Substitutions in a Nanobody Against a Lipoyl-Binding Domain

The surface covered by this nanobody is a patch of beta strands and adjoining loops on a lipoyl-binding domain-containing protein from Chloroflexota. Aliphatic side chains lie there beside polar and charged ones. All structures and binding outcomes described here are computed rather than measured.

Target sequence: MRGKQYQITVEDEREKRLRAAAGGGVAEGGEFNLKAPMPGLVVAIPVSEGQEIKKGQVLIILESMKMQNELKSPKDGIAERIRVKAGESVEQKQALLSVK

Starting nanobody: QVQLVESGGGLVQAGGSLRLACIASGRTSSINAMAWFRQAPGKEREFVAAISWSDGSTYYGESVKGRFTISRDNAKNTVYLQMNRLKPEDTAVYFCAALVGMVLSVYRPIYYAFWGQGTQVTVSS

Backbone model:
């Protein structure tokens, strides 16, 4: 692994791009709708329907282009409408779950 | 969807041995690693052991290294945990877990897609 400082900088920028691509925006009323930022394999969904979510909490791990990407919530809320399962392939912009 | 069922738990005296099994069913062709985690009352879930399907590599937590052995059968649907020289501190619910996708980190529970319901291991002094 090359220096921690460089790796941290690269991951911060990647997270920004992932958040921008995955956002779907915060809807009226503060709801966040998570969409796949790129095509990929759903590796894990470490949250459950109805679970309380903290800002920054990992909602889905998506594998694409030989990288595993942690898709995180931009807000506190409740996980709802989980529409995918681990092991499933998804397409870009496919709705994955919501955080109210 | 993958289902995991653990078996082989029970009560054993310190110094004894147990063999746990985890049978995977469903879409098992997507599994790239399987692991055992354990959770004692009031404690966080602890990594015990993992085995990678891609290269057969095995991984062990420091507290069990040298005493526990993870293995799989040729059918690739069953993983075993041989637990030797058991201690009271090994008492816990043992969970089988399965990982899909690339095997990059075996130690973190959030990377495991599928989990069993757990099997109780109790080691009496």
């Amino acid at each position: 692994m090359r220096g921690k400082q460089y790796q941290i900088t690269v991951e911060d920028e990647r997270e920004k791009r992932l958040r921008a691509a995955a956002g779907g925006g915060v809807a009226e009323g503060g709801e966040f709708n998570l969409k796949a930022p790129m095509p990929g394999l759903v590796v894990a969904i470490p949250v459950s329907e109805g679970q309380e979510i903290k800002k920054g909490q990992v909602l889905i791990i998506l594998e694409s282009m030989k990288m595993q990407n942690e898709l995180k919530s931009p807000k506190d809320g409740i996980a709802e409408r989980i529409r995918v399962k681990a092991g499933e392939s998804v397409e870009q912009k496919q709705a994955l779950l919501s955080v109210k | 969807q993958v289902q995991l069922v653990e078996s082989g738990g029970g009560l054993v005296q310190a110094g004894g041995s147990l063999r746990l099994a985890c049978i995977a069913s469903g879409r098992t062709s997507s599994i790239n690693a399987m692991a055992w985690f354990r959770q004692a009352p009031g404690k966080e879930r602890e990594f015990v052991a993992a085995i990678s399907w891609s290269d057969g590599s095995t991984y062990y937590g420091e507290s069990v290294k040298g005493r526990f052995t993870i293995s799989r059968d040729n059918a690739k649907n069953t993983v075993y945990l041989q637990m030797n020289r058991l201690k009271p501190e090994d008492t816990a619910v043992y969970f089988c877990a399965a990982l899909v996708g690339m095997v990059l980190s075996v130690y973190r529970p959030i990377y495991y897609a599928f989990w069993g319901q757990g099997t109780q291991v109790t080691v009496s002094s």

Residues are numbered sequentially along each chain, not by an antibody scheme. Every substitution falls in the binder's third complementarity-determining loop, CDR3, and every residue named below position 99 belongs to the target. Each trial modifies the current lead, which at first is the starting nanobody.

Trial 1 makes the substitution Ala113Gly. The variant is predicted to associate far less readily than the current lead. Ala113 only grazes target Val43, Ala44 and Ala86, yet with glycine no reliable bound arrangement emerges. Such light contacts hardly explain the loss; glycine may instead make the loop too flexible.

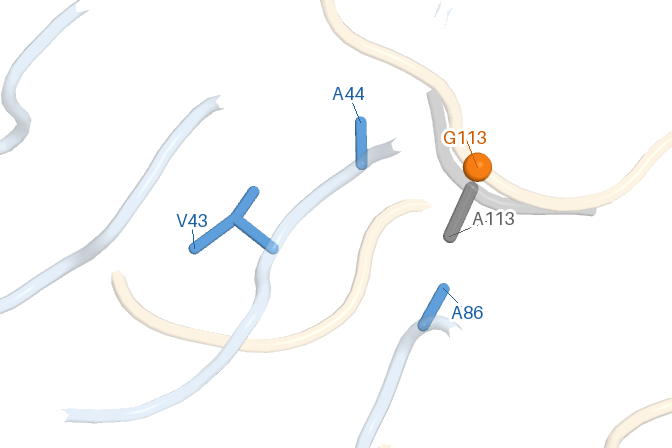
Ala113Gly overlaid on the lead's pose near Val43, Ala44 and Ala86, with the old side chain gray, the new one orange and target residues blue. Dashes in these pictures mark polar contacts in a single prediction; only those that persist from model to model count as bonds in the text.

Trial 2 combines Val100Gln and Met102Glu. With these, predicted binding weakens sharply. Val100 rests against target Val43, while Met102 lies along Glu63, Lys66 and Met67 and hydrogen-bonds through its backbone to Glu63 and Gln68. The variant cannot be placed with confidence. A polar amide beside Val43 or a negative charge beside Glu63 could be responsible.

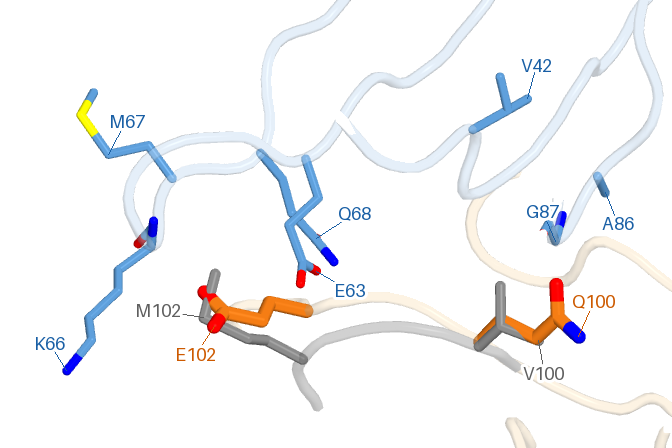
Val100Gln and Met102Glu overlaid on the lead's pose, with target Val42, Glu63, Lys66, Met67 and Gln68.

Trial 3 tests Tyr111Ser. This binder is predicted to underperform the current lead by a wide margin. Tyrosine covers target Ile61 and Gln68 and hydrogen-bonds to Glu70, whereas the serine variant has no dependable pose. Serine keeps a hydroxyl but presumably lacks both the ring's surface and its reach.

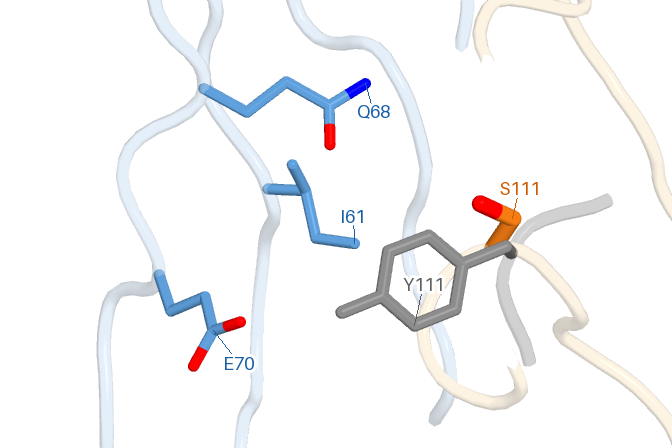
Tyr111Ser beside target Ile61, Gln68 and Glu70.

Trial 4 introduces Val100Ala. The variant is expected to associate much less readily than the current lead, and its placement is uncertain. Alanine is still nonpolar but has two fewer carbons, which suggests that valine's bulk against target Val43 matters.

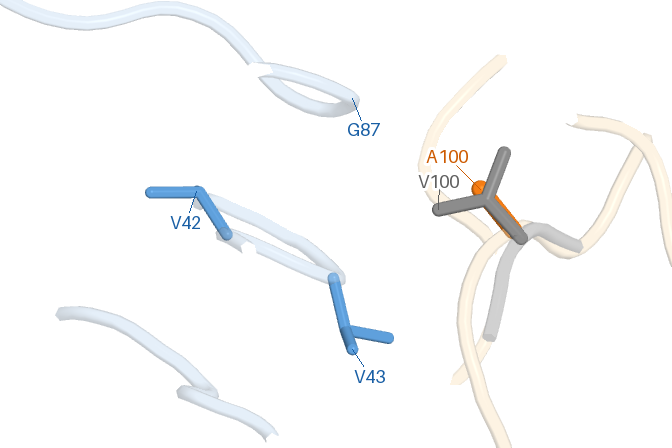
Val100Ala overlaid on the lead's pose near target Val42, Val43 and Gly87.

Trial 5 tests Ala113Leu. With this substitution, predicted binding holds about steady. The pose changes, however: leucine meets target Gln51 and Gln57, away from the alanine's neighbors Val43, Ala44 and Ala86. The result therefore does not show that leucine fits the original site. The starting design remains the lead.

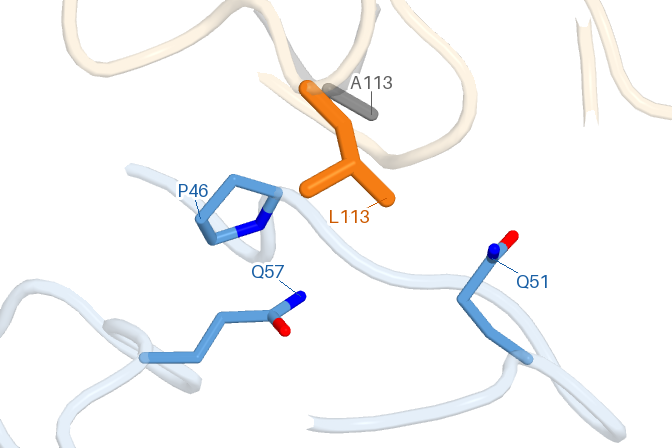
Ala113Leu near target Pro46, Gln51 and Gln57, with the earlier binder overlaid on the variant's pose.

Trial 6 pairs Tyr112Arg with Phe114Tyr. This binder is predicted to fall far short of the current lead. Tyr112 only brushes target Ala44, and Phe114 leans on Ala86; the variant yields no trustworthy complex. Both changes add polarity near small nonpolar residues, but their effects cannot be separated.

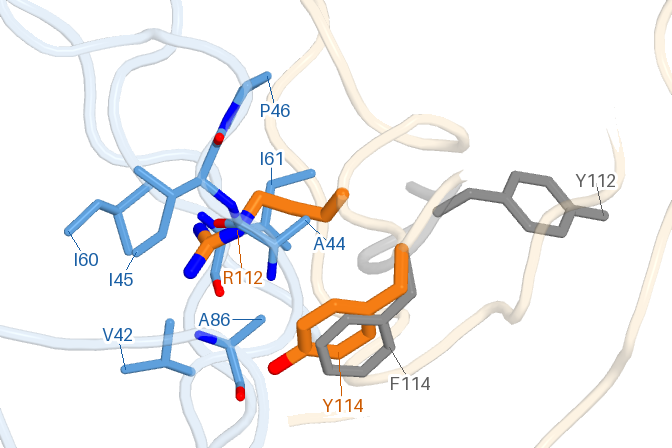
Tyr112Arg and Phe114Tyr overlaid on the lead's pose, with target Ala44, Pro46, Ile61 and Ala86.

Trial 7 combines Met102Leu and Ile110Leu. The variant is predicted to associate more readily than the current lead. Leu102 keeps the backbone hydrogen bonds to target Glu63 and Gln68 and the contacts with Glu63 and Lys66, but gives up Met67. Leu110 retains Pro46 and Ile61 and also reaches Val58. Leucine branches farther from the backbone than isoleucine and may fill this hydrophobic patch better, although neither change is tested alone. Both are carried forward.

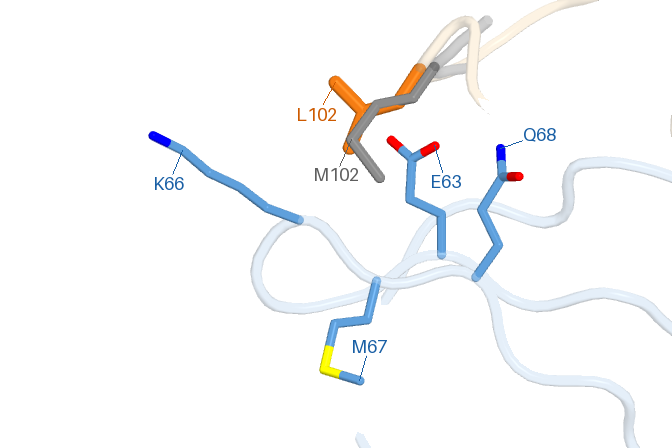
Met102Leu beside target Glu63, Lys66, Met67 and Gln68.

Trial 8 introduces Val100Trp and Tyr111His. With these, computed binding drops steeply and no convincing pose remains. Tryptophan may be too large for valine's place against target Val43. Histidine, shorter than tyrosine, may be unable to cover Ile61 and Gln68 while bonding to Glu70.

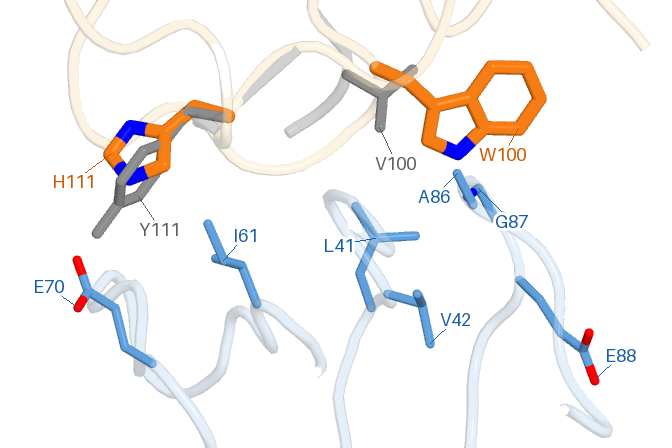
Val100Trp and Tyr111His overlaid on the lead's pose, with target Leu41, Val42, Ile61 and Glu70.

Trial 9 pairs Gly101Gln with Arg108Glu. This binder is predicted to fare far worse than the current lead, and its position is unresolved. Gly101 skims target Leu41, Glu63 and Gln68, where a side chain might not fit. Arg108 forms a salt bridge with Glu70, so glutamate there would exchange attraction for repulsion. Either change could account for the result.

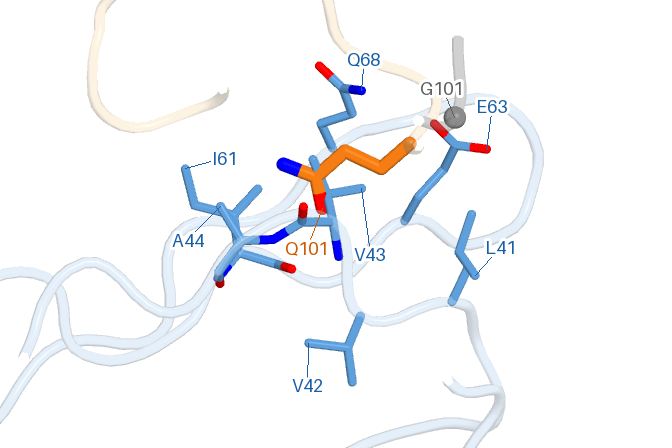
Gly101Gln overlaid on the lead's pose near target Leu41, Val43, Glu63 and Gln68.

Trial 10 tests Leu110Thr. The variant is expected to associate far less readily than the current lead. Leucine's contacts with target Pro46, Val58 and Ile61 give way to an uncertain pose. Threonine is shorter and partly polar, probably a poor match for three nonpolar neighbors.

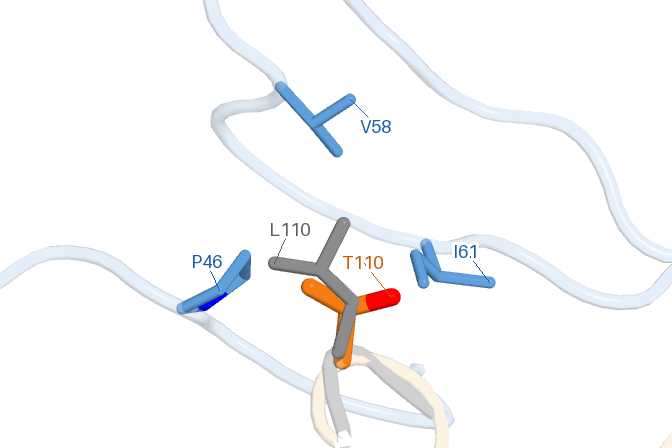
Leu110Thr overlaid on the lead's pose beside target Pro46, Val58 and Ile61.

Trial 11 introduces Leu99Arg. With this substitution, predicted binding improves. Leucine makes no consistent contact with the target, whereas the longer arginine donates a hydrogen bond to Gln68. Binder Ala113 also settles against target Ala44, so the gain may partly reflect a small adjustment of the loop. This variant becomes the lead.

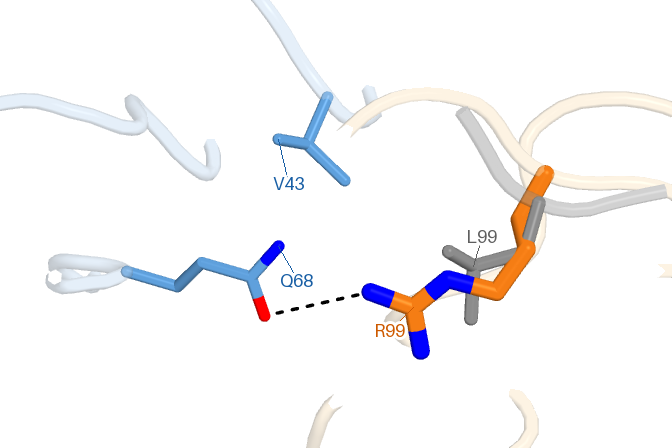
Leu99Arg near target Val43 and Gln68.

Trial 12 combines Leu104Lys, Ser105Asn and Pro109Glu. This binder is predicted to outbind the current lead. Position 104 trades a contact with target Gln68 for a hydrogen bond to the backbone of Lys66, an interaction suited to lysine's long, amine-tipped side chain. Asn105 lightly meets Gln68, where serine had no lasting contact, and position 109 has no stable target contact before or after. Meanwhile, Arg99 loses its bond to Gln68. The new hydrogen bond may help, but credit belongs to the three substitutions together, and all are kept.

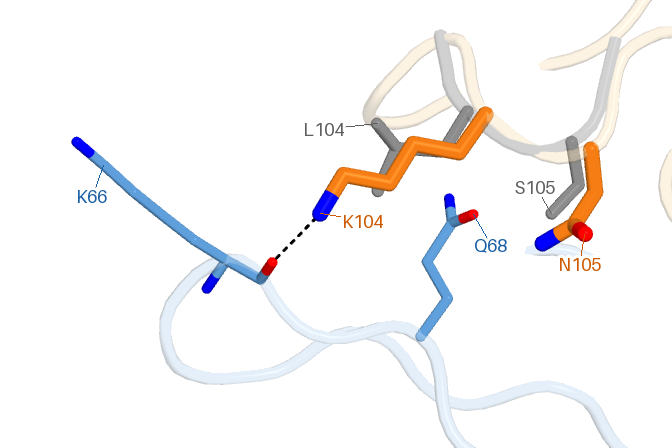
Leu104Lys and Ser105Asn beside target Lys66 and Gln68.

Trial 13 makes Gly101Pro, Leu102Tyr and Arg108Glu. The variant is predicted to associate much less readily than the current lead and has no credible pose. Proline restricts the backbone next to the hydrogen bonds from position 102 to target Glu63 and Gln68. Tyrosine adds bulk there, and glutamate again removes the salt bridge to Glu70. The cause cannot be narrowed to one.

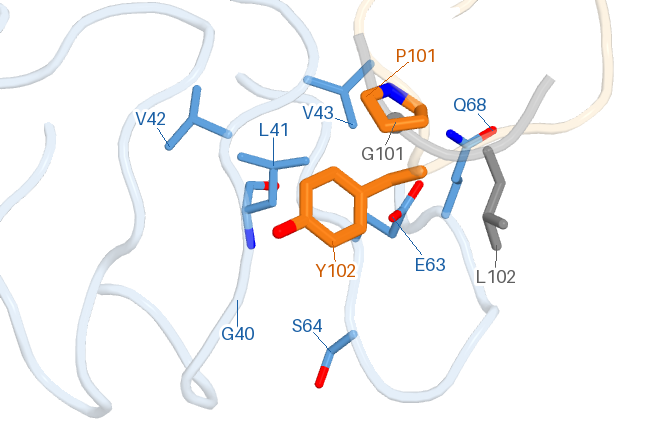
Gly101Pro and Leu102Tyr overlaid on the lead's pose, with target Leu41, Val43, Glu63 and Gln68.

Trial 14 pairs Gly101Trp with Leu110Trp. With these, predicted binding weakens greatly, and the complex cannot be modelled reliably. One large ring replaces the glycine near target Leu41, Glu63 and Gln68, and another replaces the leucine against Pro46, Val58 and Ile61. Crowding at either site is plausible.

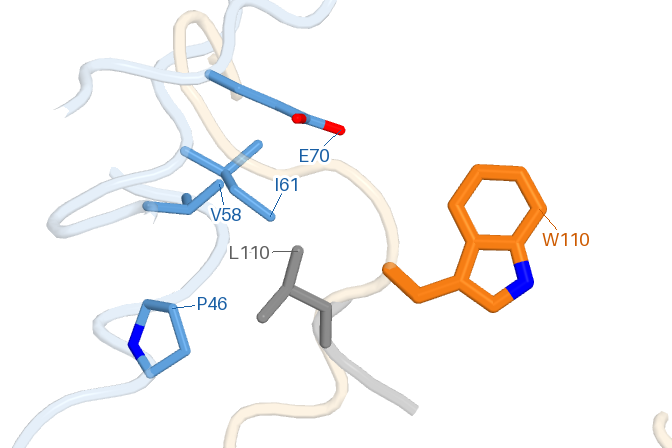
Leu110Trp overlaid on the lead's pose near target Pro46, Val58, Ile61 and Glu70.

Trial 15 combines Val100Ser, Gly101Asn and Leu110Met. This binder is predicted to trail the current lead by a long way, again without a secure pose. Serine removes nonpolar bulk from beside target Val43, and asparagine adds a side chain where glycine had none. Methionine keeps position 110 hydrophobic and cannot be judged in this company.

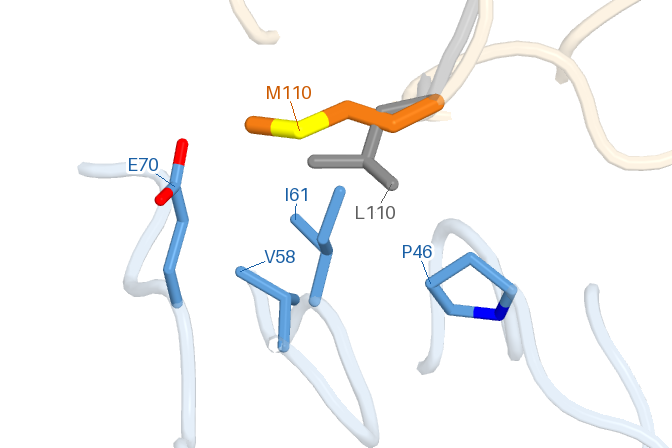
Leu110Met overlaid on the lead's pose near target Pro46, Val58, Ile61 and Glu70.

Trial 16 tests Leu102Ser. The variant is expected to associate about as readily as the current lead. Serine loses leucine's close packing with target Glu63 and Lys66, but keeps both backbone hydrogen bonds and adds another bond to Glu63. The polar contact may offset the lost packing, and the backbone may matter more here than side-chain size. The lead keeps its leucine.

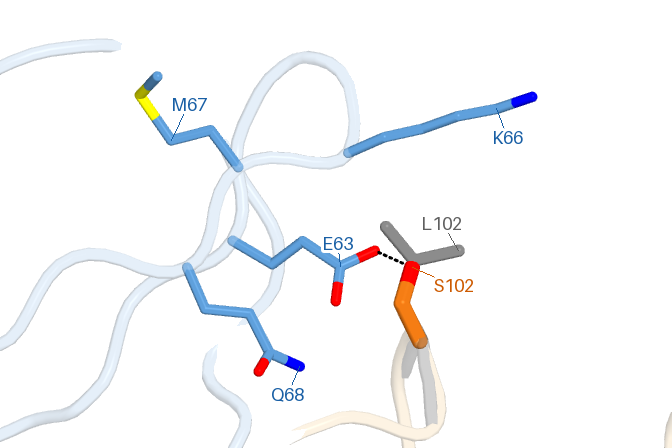
Leu102Ser beside target Glu63, Lys66, Met67 and Gln68.

The best design is the product of trial 12, carrying Leu99Arg, Met102Leu, Leu104Lys, Ser105Asn, Pro109Glu and Ile110Leu. It is predicted to bind far better than the starting nanobody, with a confidently modelled interface.

Final nanobody: QVQLVESGGGLVQAGGSLRLACIASGRTSSINAMAWFRQAPGKEREFVAAISWSDGSTYYGESVKGRFTISRDNAKNTVYLQMNRLKPEDTAVYFCAARVGLVKNVYRELYYAFWGQGTQVTVSS

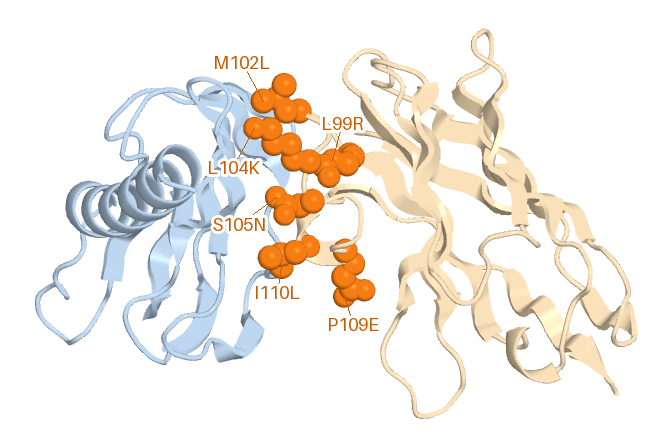
The final complex, with the target pale blue, the binder pale orange and side chains that differ from the start as orange spheres.

Against this target, the predictions favor a CDR3 that fits aliphatic side chains to the nonpolar strand and loop surfaces: valine at 100 against Val43, and leucine at 110 against Pro46, Val58 and Ile61. Tyr111 covers Ile61 and Gln68 and bonds to Glu70, which also pairs with Arg108. Ala113 and Phe114 lie against the target's Ala44 and Ala86. On the polar side, position 102 supplies backbone hydrogen bonds to Glu63 and Gln68 and accepts methionine, leucine or serine, while Lys104 reaches the backbone of Lys66. Arginine is favored over leucine at 99, although its hydrogen bond does not persist.

The predictions argue most directly against shrinking the side chain at 100, 110, 111 or 113. Replacing Gly101, reversing the charge at 108 and placing tryptophan at 100 or 110 also appear best avoided, though that evidence comes only from combined substitutions.